# A nanobody against a Bacteroidota EGF-like domain-containing protein

The starting design was a 126-residue nanobody, seated mainly through CDR2 and CDR3 on a strand-and-loop surface of an EGF-like domain-containing protein from Bacteroidota. All structures and binding effects described here were computed, not observed.

Target: MSLSMALLMGMIACQRPAERACNPPCRYDAPCIDGACQCPLPFEGTSCESDARDRFTGTWEGRRRCGGIRSGLRYTIWRHDSLLLFMNIAGSFYGSAEETLQIRLLDPYQIQIPPQILRDTPLYVSGYGEQRRDSLILRLQVQGGANRIDTCYWDLKKR

Starting nanobody: QVQLVESGGGLVQAGGSLRLSCAVSGRTFSITLVGWFRQAPGKEREFVATIIWKDGSTLYADSVKGRFTISRDTAKNMVFLQMNSLKIEDTALYYCAVLTSSSPRIVTEPEYYAYWGQGTQVTVSS

Structure prediction before any mutation:
Amino acid sequence: MSLSMALLMGMIACQRPAERACNPPCRYDAPCIDGACQCPLPFEGTSCESDARDRFTGTWEGRRRCGGIRSGLRYTIWRHDSLLLFMNIAGSFYGSAEETLQIRLLDPYQIQIPPQILRDTPLYVSGYGEQRRDSLILRLQVQGGANRIDTCYWDLKKR
Amino acid sequence: QVQLVESGGGLVQAGGSLRLSCAVSGRTFSITLVGWFRQAPGKEREFVATIIWKDGSTLYADSVKGRFTISRDTAKNMVFLQMNSLKIEDTALYYCAVLTSSSPRIVTEPEYYAYWGQGTQVTVSS
Repeated sequence: MSLSMALLMGMIACQRPAERACNPPCRYDAPCIDGACQCPLPFEGTSCESDARDRFTGTWEGRRRCGGIRSGLRYTIWRHDSLLLFMNIAGSFYGSAEETLQIRLLDPYQIQIPPQILRDTPLYVSGYGEQRRDSLILRLQVQGGANRIDTCYWDLKKR
Repeated sequence: QVQLVESGGGLVQAGGSLRLSCAVSGRTFSITLVGWFRQAPGKEREFVATIIWKDGSTLYADSVKGRFTISRDTAKNMVFLQMNSLKIEDTALYYCAVLTSSSPRIVTEPEYYAYWGQGTQVTVSS
């Protein structure tokens, strides 16, 4: 058997269907693999037309649990002006003072609160959040002097 | 304007200890916190530890927790980094930096720190 015959048999036996194009074309130069756009975070959808951050943006209301429970707390989330993985969240994270924190998208449903300090009450805040259906669950550590660390939980509903 | 001067770097065997100092001068009333960062050859500058100036609250990178201790002396405008159980991967140029009241507040990102020292070299040998 010649080398040419072995190559032809290999091509016939291992030939795969032509890779499907993406229609409409993928946005943001996302790769198209067999009809499926490989969307870079935060983009999603059939042609990368949607932004996963929009699952988080808007007004949220609910409860904070830091030992005791506070209800009726309101938070506003919006996209960062220039950083595609970042959003801002405004509301009360300690006491009654309103603060704005930066948050970072980790995947389409999870966020990080990178370690940062509150402006009016200099405490470290860091943690994670998850969006589930209409709920946003936050778990944050709030750390002040004397090595005191409080773990606080939020359960918020979109309004 | 704030000025920062690091000292205390040097050559040390793995498992050893060093204590770094950072002298802070100038318009110190605006300081919110002081951080230590390090840069190994060919790598980006990375967060090591911070201390809130007012109350002494600390935060550490996971890679140094339990081995390094940041402290400050507000009367002398000094910040210290006690480095114990040193590893070869701790080899780097170490910087102290100041985050002021006008700075963005993510403490692990070097781009938000307004003032920097020139650094002190720490070399850990096997």

Numbering runs sequentially along each chain, with no antibody scheme. The binder's CDR2 gathered around target Y124, and CDR1 touched target I117. In CDR3, R105 and V107 paired their backbones with target I117 and P115, respectively. Each variant was compared with its parent, the best design up to that point.

## CDR3 and the neighboring CDR2 loop

The first swap, S103→G in CDR3, was predicted to boost binding. Neither residue made steady contact with the target, but elsewhere binder T32, L33 and I52 gained packing against target P122, Y124 and I117, respectively. Glycine allows backbone angles that serine disfavors, so it may have let the loop settle differently. This variant became the parent.

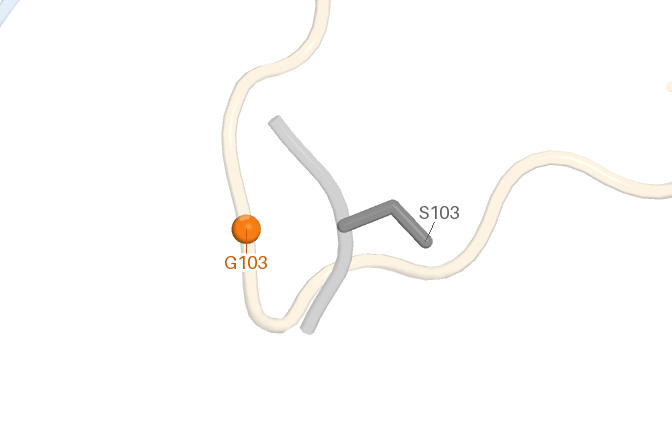
S103→G with the old binder laid onto the new pose and no target residue near enough to draw; close-ups show old side chains in gray, new ones in orange and target residues in blue. The close-ups each come from a single predicted structure, whose polar contacts are dashed; the text follows the consensus of the predictions, so the two can differ.

Next came D55→G and S57→H in CDR2 with S102→R and S105's introduction by R105→S in CDR3, and predicted affinity increased. Positions 55 and 57 lost their hydrogen bonds to the backbone of target G145, though H57 stayed against target Y124. R105 had formed a salt bridge with target E99 and a backbone pairing with I117, but it also sat near the positive R119. Serine gave those up and hydrogen-bonded to R119, as did the backbones of binder residues 101 to 103. Relieving charge repulsion may have helped the loop close around that arginine, though no swap was isolated. All four were carried forward.

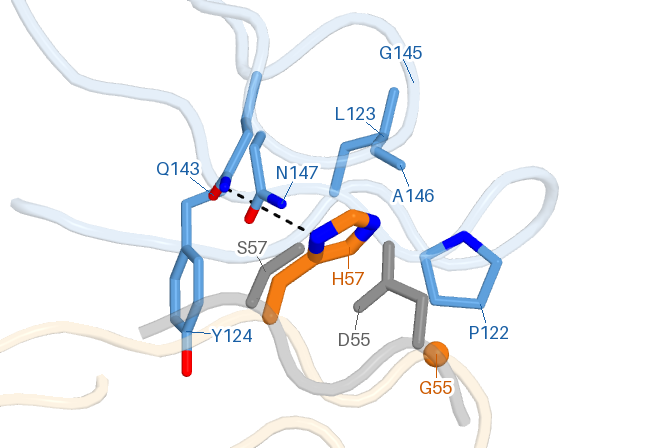
S57→H and D55→G, with target P122, Y124, Q143 and G145 among the residues drawn.

G55→H in CDR2 left predicted affinity essentially unchanged. Histidine reached target P122, where glycine had no steady contact, and binder H57 gained a hydrogen bond to the backbone of target G144. The extra contacts apparently added little, and the parent was retained.

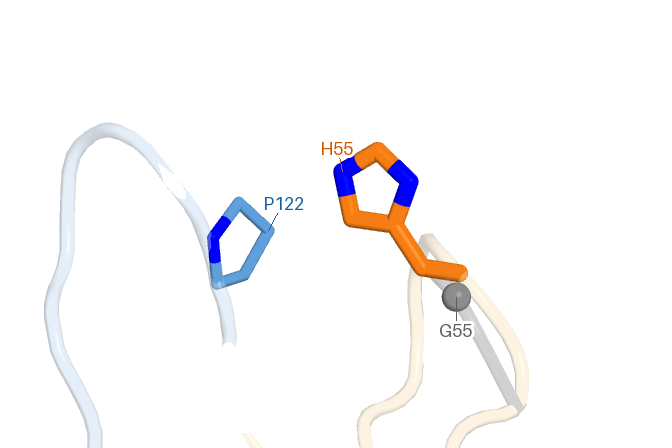
G55→H beside target P122.

S101→Q in CDR3 also scored about level with the parent. The backbone hydrogen bond from this position to target R119 disappeared, and glutamine made no lasting contact in its place. That particular bond therefore seemed dispensable. The swap was not kept.

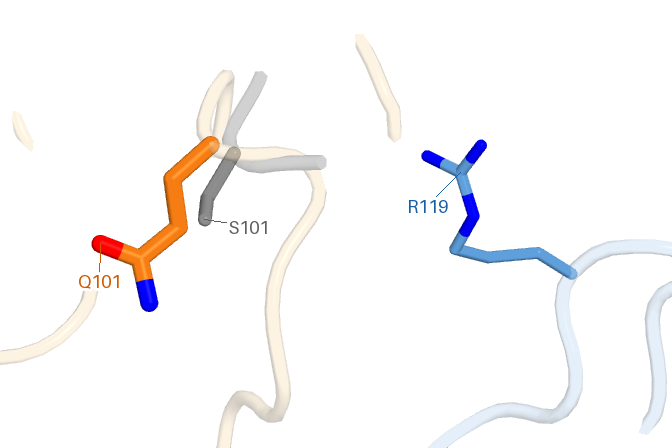
S101→Q beside target R119.

## The surface around target I117 and Y124

Combining I52→S and H57→S in CDR2 with S101→E in CDR3 was expected to reduce affinity sharply. I52 had nestled among target I117, P122, L123 and Y124, a largely nonpolar patch that the small, polar serine only grazed. S57 still contacted Y124 and added a bond to the P122 backbone, but binder T50 lost its hydrogen bonds to Y124, and binder E101 and R102 made no bond to target R119. Since losing the bond at 101 had already been tolerated, the missing isoleucine packing is a plausible cause, though it was not tested alone.

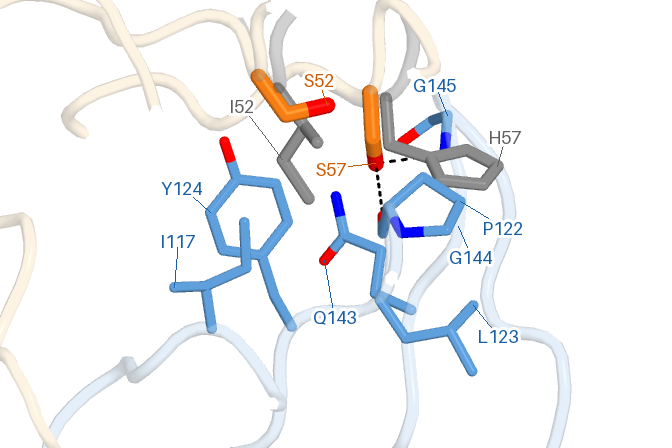
H57→S and I52→S, with target I117, P122, L123 and Y124 among the residues drawn.

A variant carrying L33→F in CDR1, L59→G in CDR2 and S105→F in CDR3 scored far below the parent. The two leucines had rested against target I117 and Y124, respectively, and S105 had bonded to target R119. No reliable binding arrangement emerged, so the new contacts are unknown. Glycine could have left Y124 uncovered, or the phenylalanines could have crowded the interface.

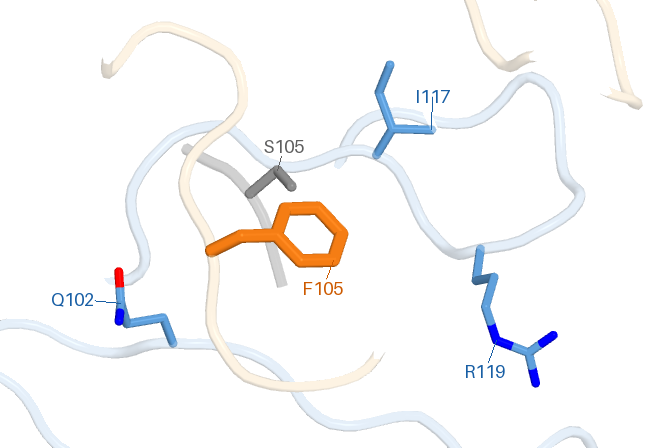
S105→F with target Q102, I117 and R119.

T32→Q in CDR1, T50→S in CDR2, and L99→F and S105→D in CDR3 were together computed to be strongly unfavorable. Binder Q32 and F99 gained packing against target I117, and S50 preserved the hydrogen bonds to target Y124. However, D105 lost serine's bond to target R119 and formed no salt bridge despite its opposite charge. The backbone bonds from binder H57 to Y124 and from S101 to R119 also went. Added bulk near I117 may have shifted the loops, but the contacts single out no swap.

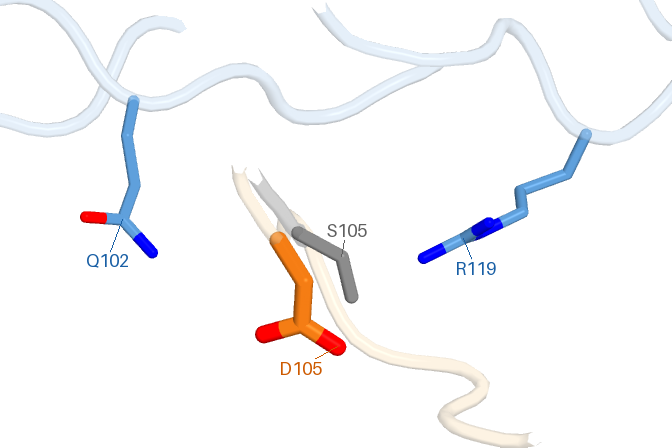
S105→D with target Q102 and R119.

With T32→I in CDR1 and K54→S and G55→H in CDR2, the design was expected to enhance affinity. I32 only brushed target I117 and R119, as threonine had. S54 lightly touched target P122, which lysine had not steadily reached, and H55 lay against that proline. Around target Y124, binder L33 and T50 gained packing and I52 gained a backbone hydrogen bond, while T50 lost one of its bonds. The benefit may have come from this closer fit around the tyrosine. G55→H had been neutral alone, so the other swaps or the combination probably mattered. This variant became the new parent.

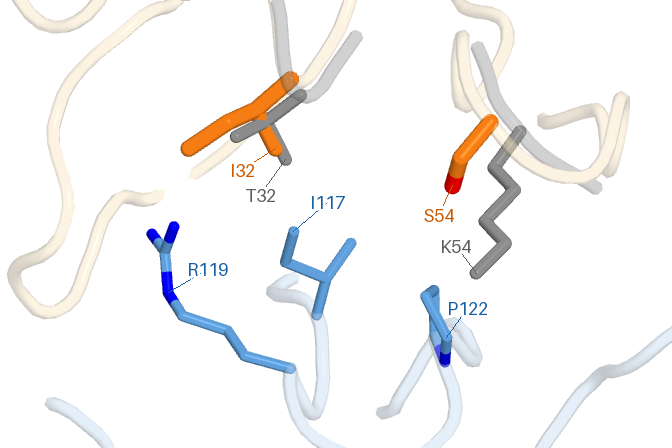
T32→I and K54→S with target I117, R119 and P122.

## Where CDR2 and CDR3 meet the target

Predicted affinity decreased steeply with L59→I in CDR2 plus S105→N and V107→Y in CDR3. In the parent, L59 leaned on target Y124, and S105 now only skimmed target P115, Q116 and R119. V107 fitted against P115, Q116 and Y124 while pairing its backbone with P115. The variant could not be placed with confidence. Tyrosine may have been too large for the valine's space, although the other swaps could have contributed.

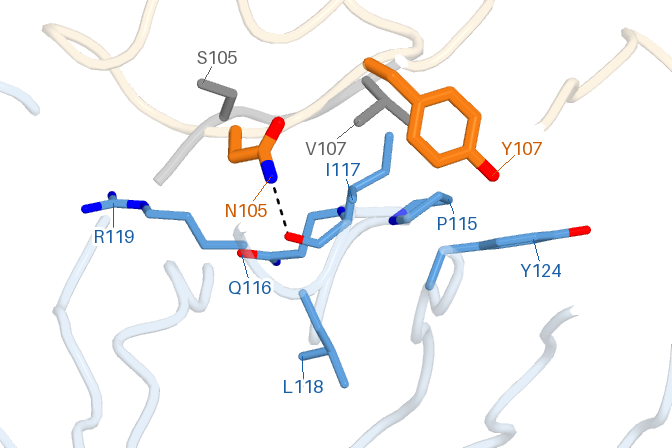
V107→Y and S105→N, with target P115, Q116, R119 and Y124 among the residues drawn.

The set of L33→D in CDR1, T58→R and L59→Y in CDR2, and S105→G in CDR3 was predicted to diminish binding greatly. It replaced both leucines flanking target Y124, along with T58, whose backbone had bonded to target Q143, and the lightly engaged S105. The resulting complex was too uncertain to read. Burying aspartate beside target I117 and Y124, where L33 had been, would probably be costly because a charge must shed its water there.

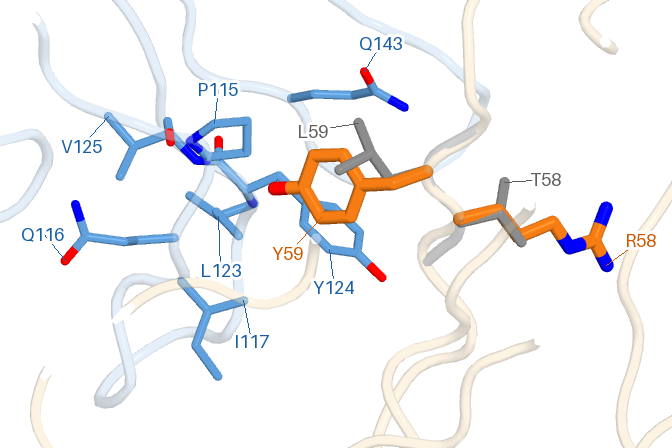
L59→Y and T58→R laid onto the parent's pose, with target P115, Y124 and Q143 among the residues drawn.

Restoring four starting residues through S54→K and H57→S in CDR2 and R102→S and S105→R in CDR3 scored below the parent. K54 grazed target P122 as serine had. S57 traded packing against target G144 and G145 for hydrogen bonds to Q143, G144 and N147. Position 102 lost its backbone bond to target R119, while R105 regained its pairing with target I117. Binder L33 and T50 no longer packed against target Y124, and I52 lost its bond to it. The new polar contacts apparently did not make up for that looser fit.

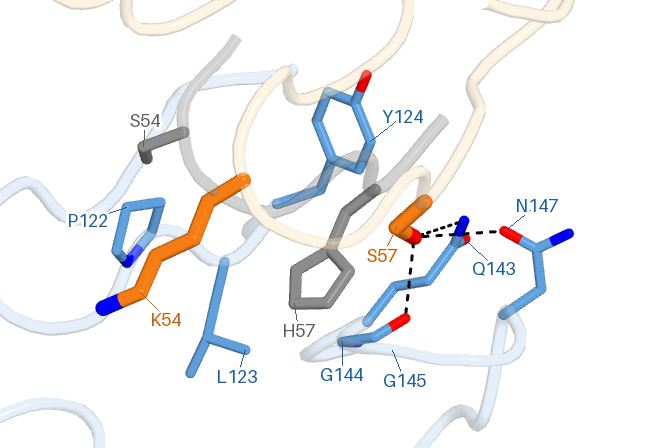
H57→S and S54→K, with target P122, Y124, Q143, G144 and N147 among the residues drawn.

L59→D in CDR2, joined by G103→V and Y112→F in CDR3, was computed to be highly unfavorable. The parent used L59 to cover target Y124, the G103 backbone to bond to target R119, and Y112 to bond to target Q102. No trustworthy complex was obtained. Each swap carried a possible cost: a charge against an aromatic ring, a stiffer loop, or a missing hydroxyl.

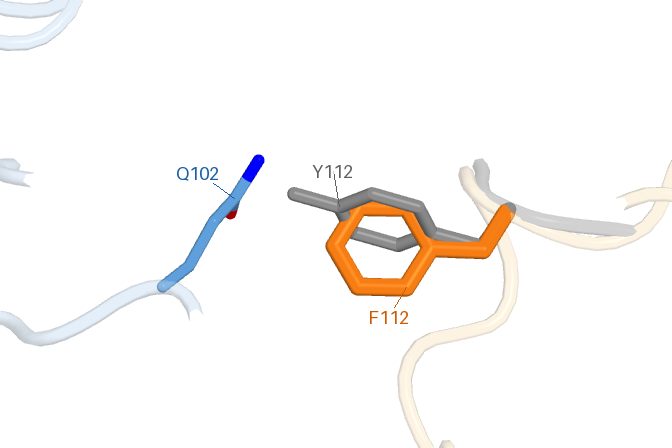
Y112→F laid onto the parent's pose, beside target Q102.

## CDR3 along target P115 to R119

On its own, V107→T in CDR3 was expected to reduce affinity drastically. Valine had sat against target P115, Q116 and Y124, whereas the threonine variant had no dependable docking position. The two side chains have nearly the same shape, with a hydroxyl replacing a methyl. This suggests that the site needs a nonpolar group and offers a hydroxyl no good partner.

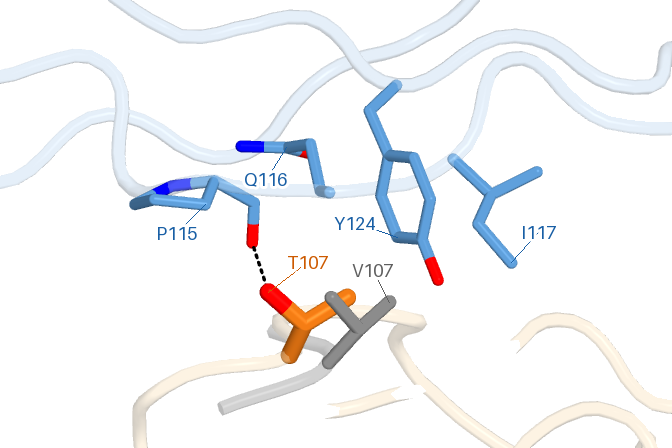
V107→T with target P115, Q116, I117 and Y124.

L33→H in CDR1 together with P104→L, S105→T and T108→G in CDR3 scored far below the parent. L33 had contacted target I117 and Y124, P104 had lain across target T100, L101 and Q102, and T108 had rested on target P115. S105 had contributed only glancing contacts. The new arrangement was unresolved, but losing proline and adding glycine could have loosened CDR3 while histidine made a nonpolar contact more polar.

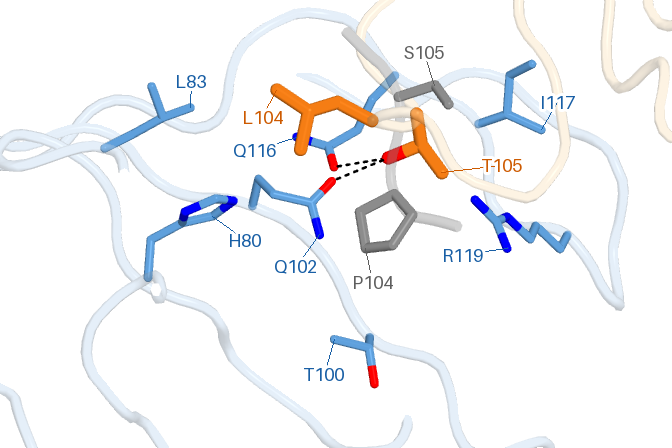
S105→T and P104→L, with target T100, Q102, Q116 and R119 among the residues drawn.

For I51→Y in CDR2 with G103→D and S105→N in CDR3, predicted affinity fell by a wide margin. Position 51 went from brushing target Y124 to no steady contact. D103 lost glycine's backbone bond to target R119, although N105 gained a bond to the backbone of target I117. Binder L33 and I52 also lost some of their hold on the target's L123–Y124 stretch. A side chain at 103 may have hindered the turn, consistent with the earlier serine and valine results, but the tyrosine could also have disturbed CDR2.

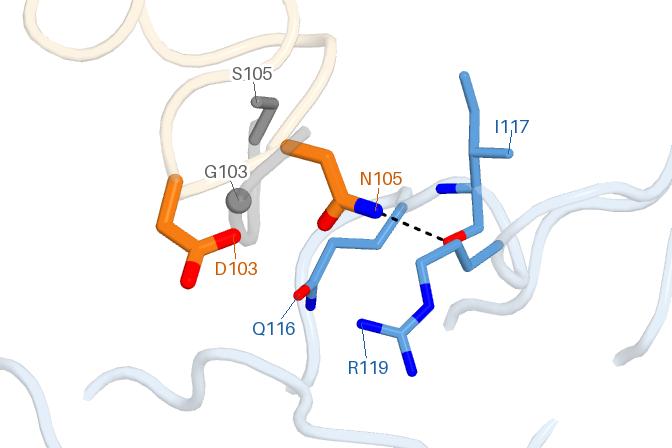
S105→N and G103→D with target Q116, I117 and R119.

## What this target wants

The best design was the parent produced by T32→I, K54→S and G55→H. Relative to the start, it carried T32→I, K54→S, D55→H, S57→H, S102→R, S103→G and R105→S. It scored far above the starting nanobody, with a confidently modelled interface.

Final nanobody: QVQLVESGGGLVQAGGSLRLSCAVSGRTFSIILVGWFRQAPGKEREFVATIIWSHGHTLYADSVKGRFTISRDTAKNMVFLQMNSLKIEDTALYYCAVLTSRGPSIVTEPEYYAYWGQGTQVTVSS

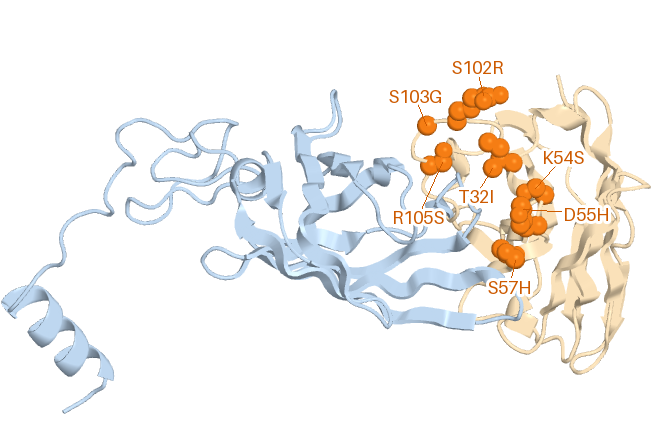
The whole final complex, with the target in pale blue, the binder in pale orange and side chains that differ from the start as orange spheres.

The predictions favor close, mostly nonpolar packing around target P115, I117, P122 and Y124. Binder L33, I52, L59 and V107 supplied much of it, supported by backbone hydrogen bonds from T50, I52 and H57 to Y124, from T58 to target Q143, and from V107 to P115. The evidence is clearest for valine at 107, where even threonine was strongly disfavored. The other hydrophobic positions were changed only in combinations.

In CDR3, the predictions favor glycine at 103, in a loop whose backbone meets target R119, with P104, I106, T108 and Y112 extending the contact. Serine at 105 and histidine at 57 belonged to the best design, though neither was tested alone, while 55 and 101 each tolerated a swap. The changes to avoid appear to be polar, charged or much smaller side chains at the hydrophobic positions, and added bulk at 103 or 107. Acidic residues near target R119 formed no salt bridge, and extra peripheral hydrogen bonds did not appear to compensate for a poorer fit around Y124.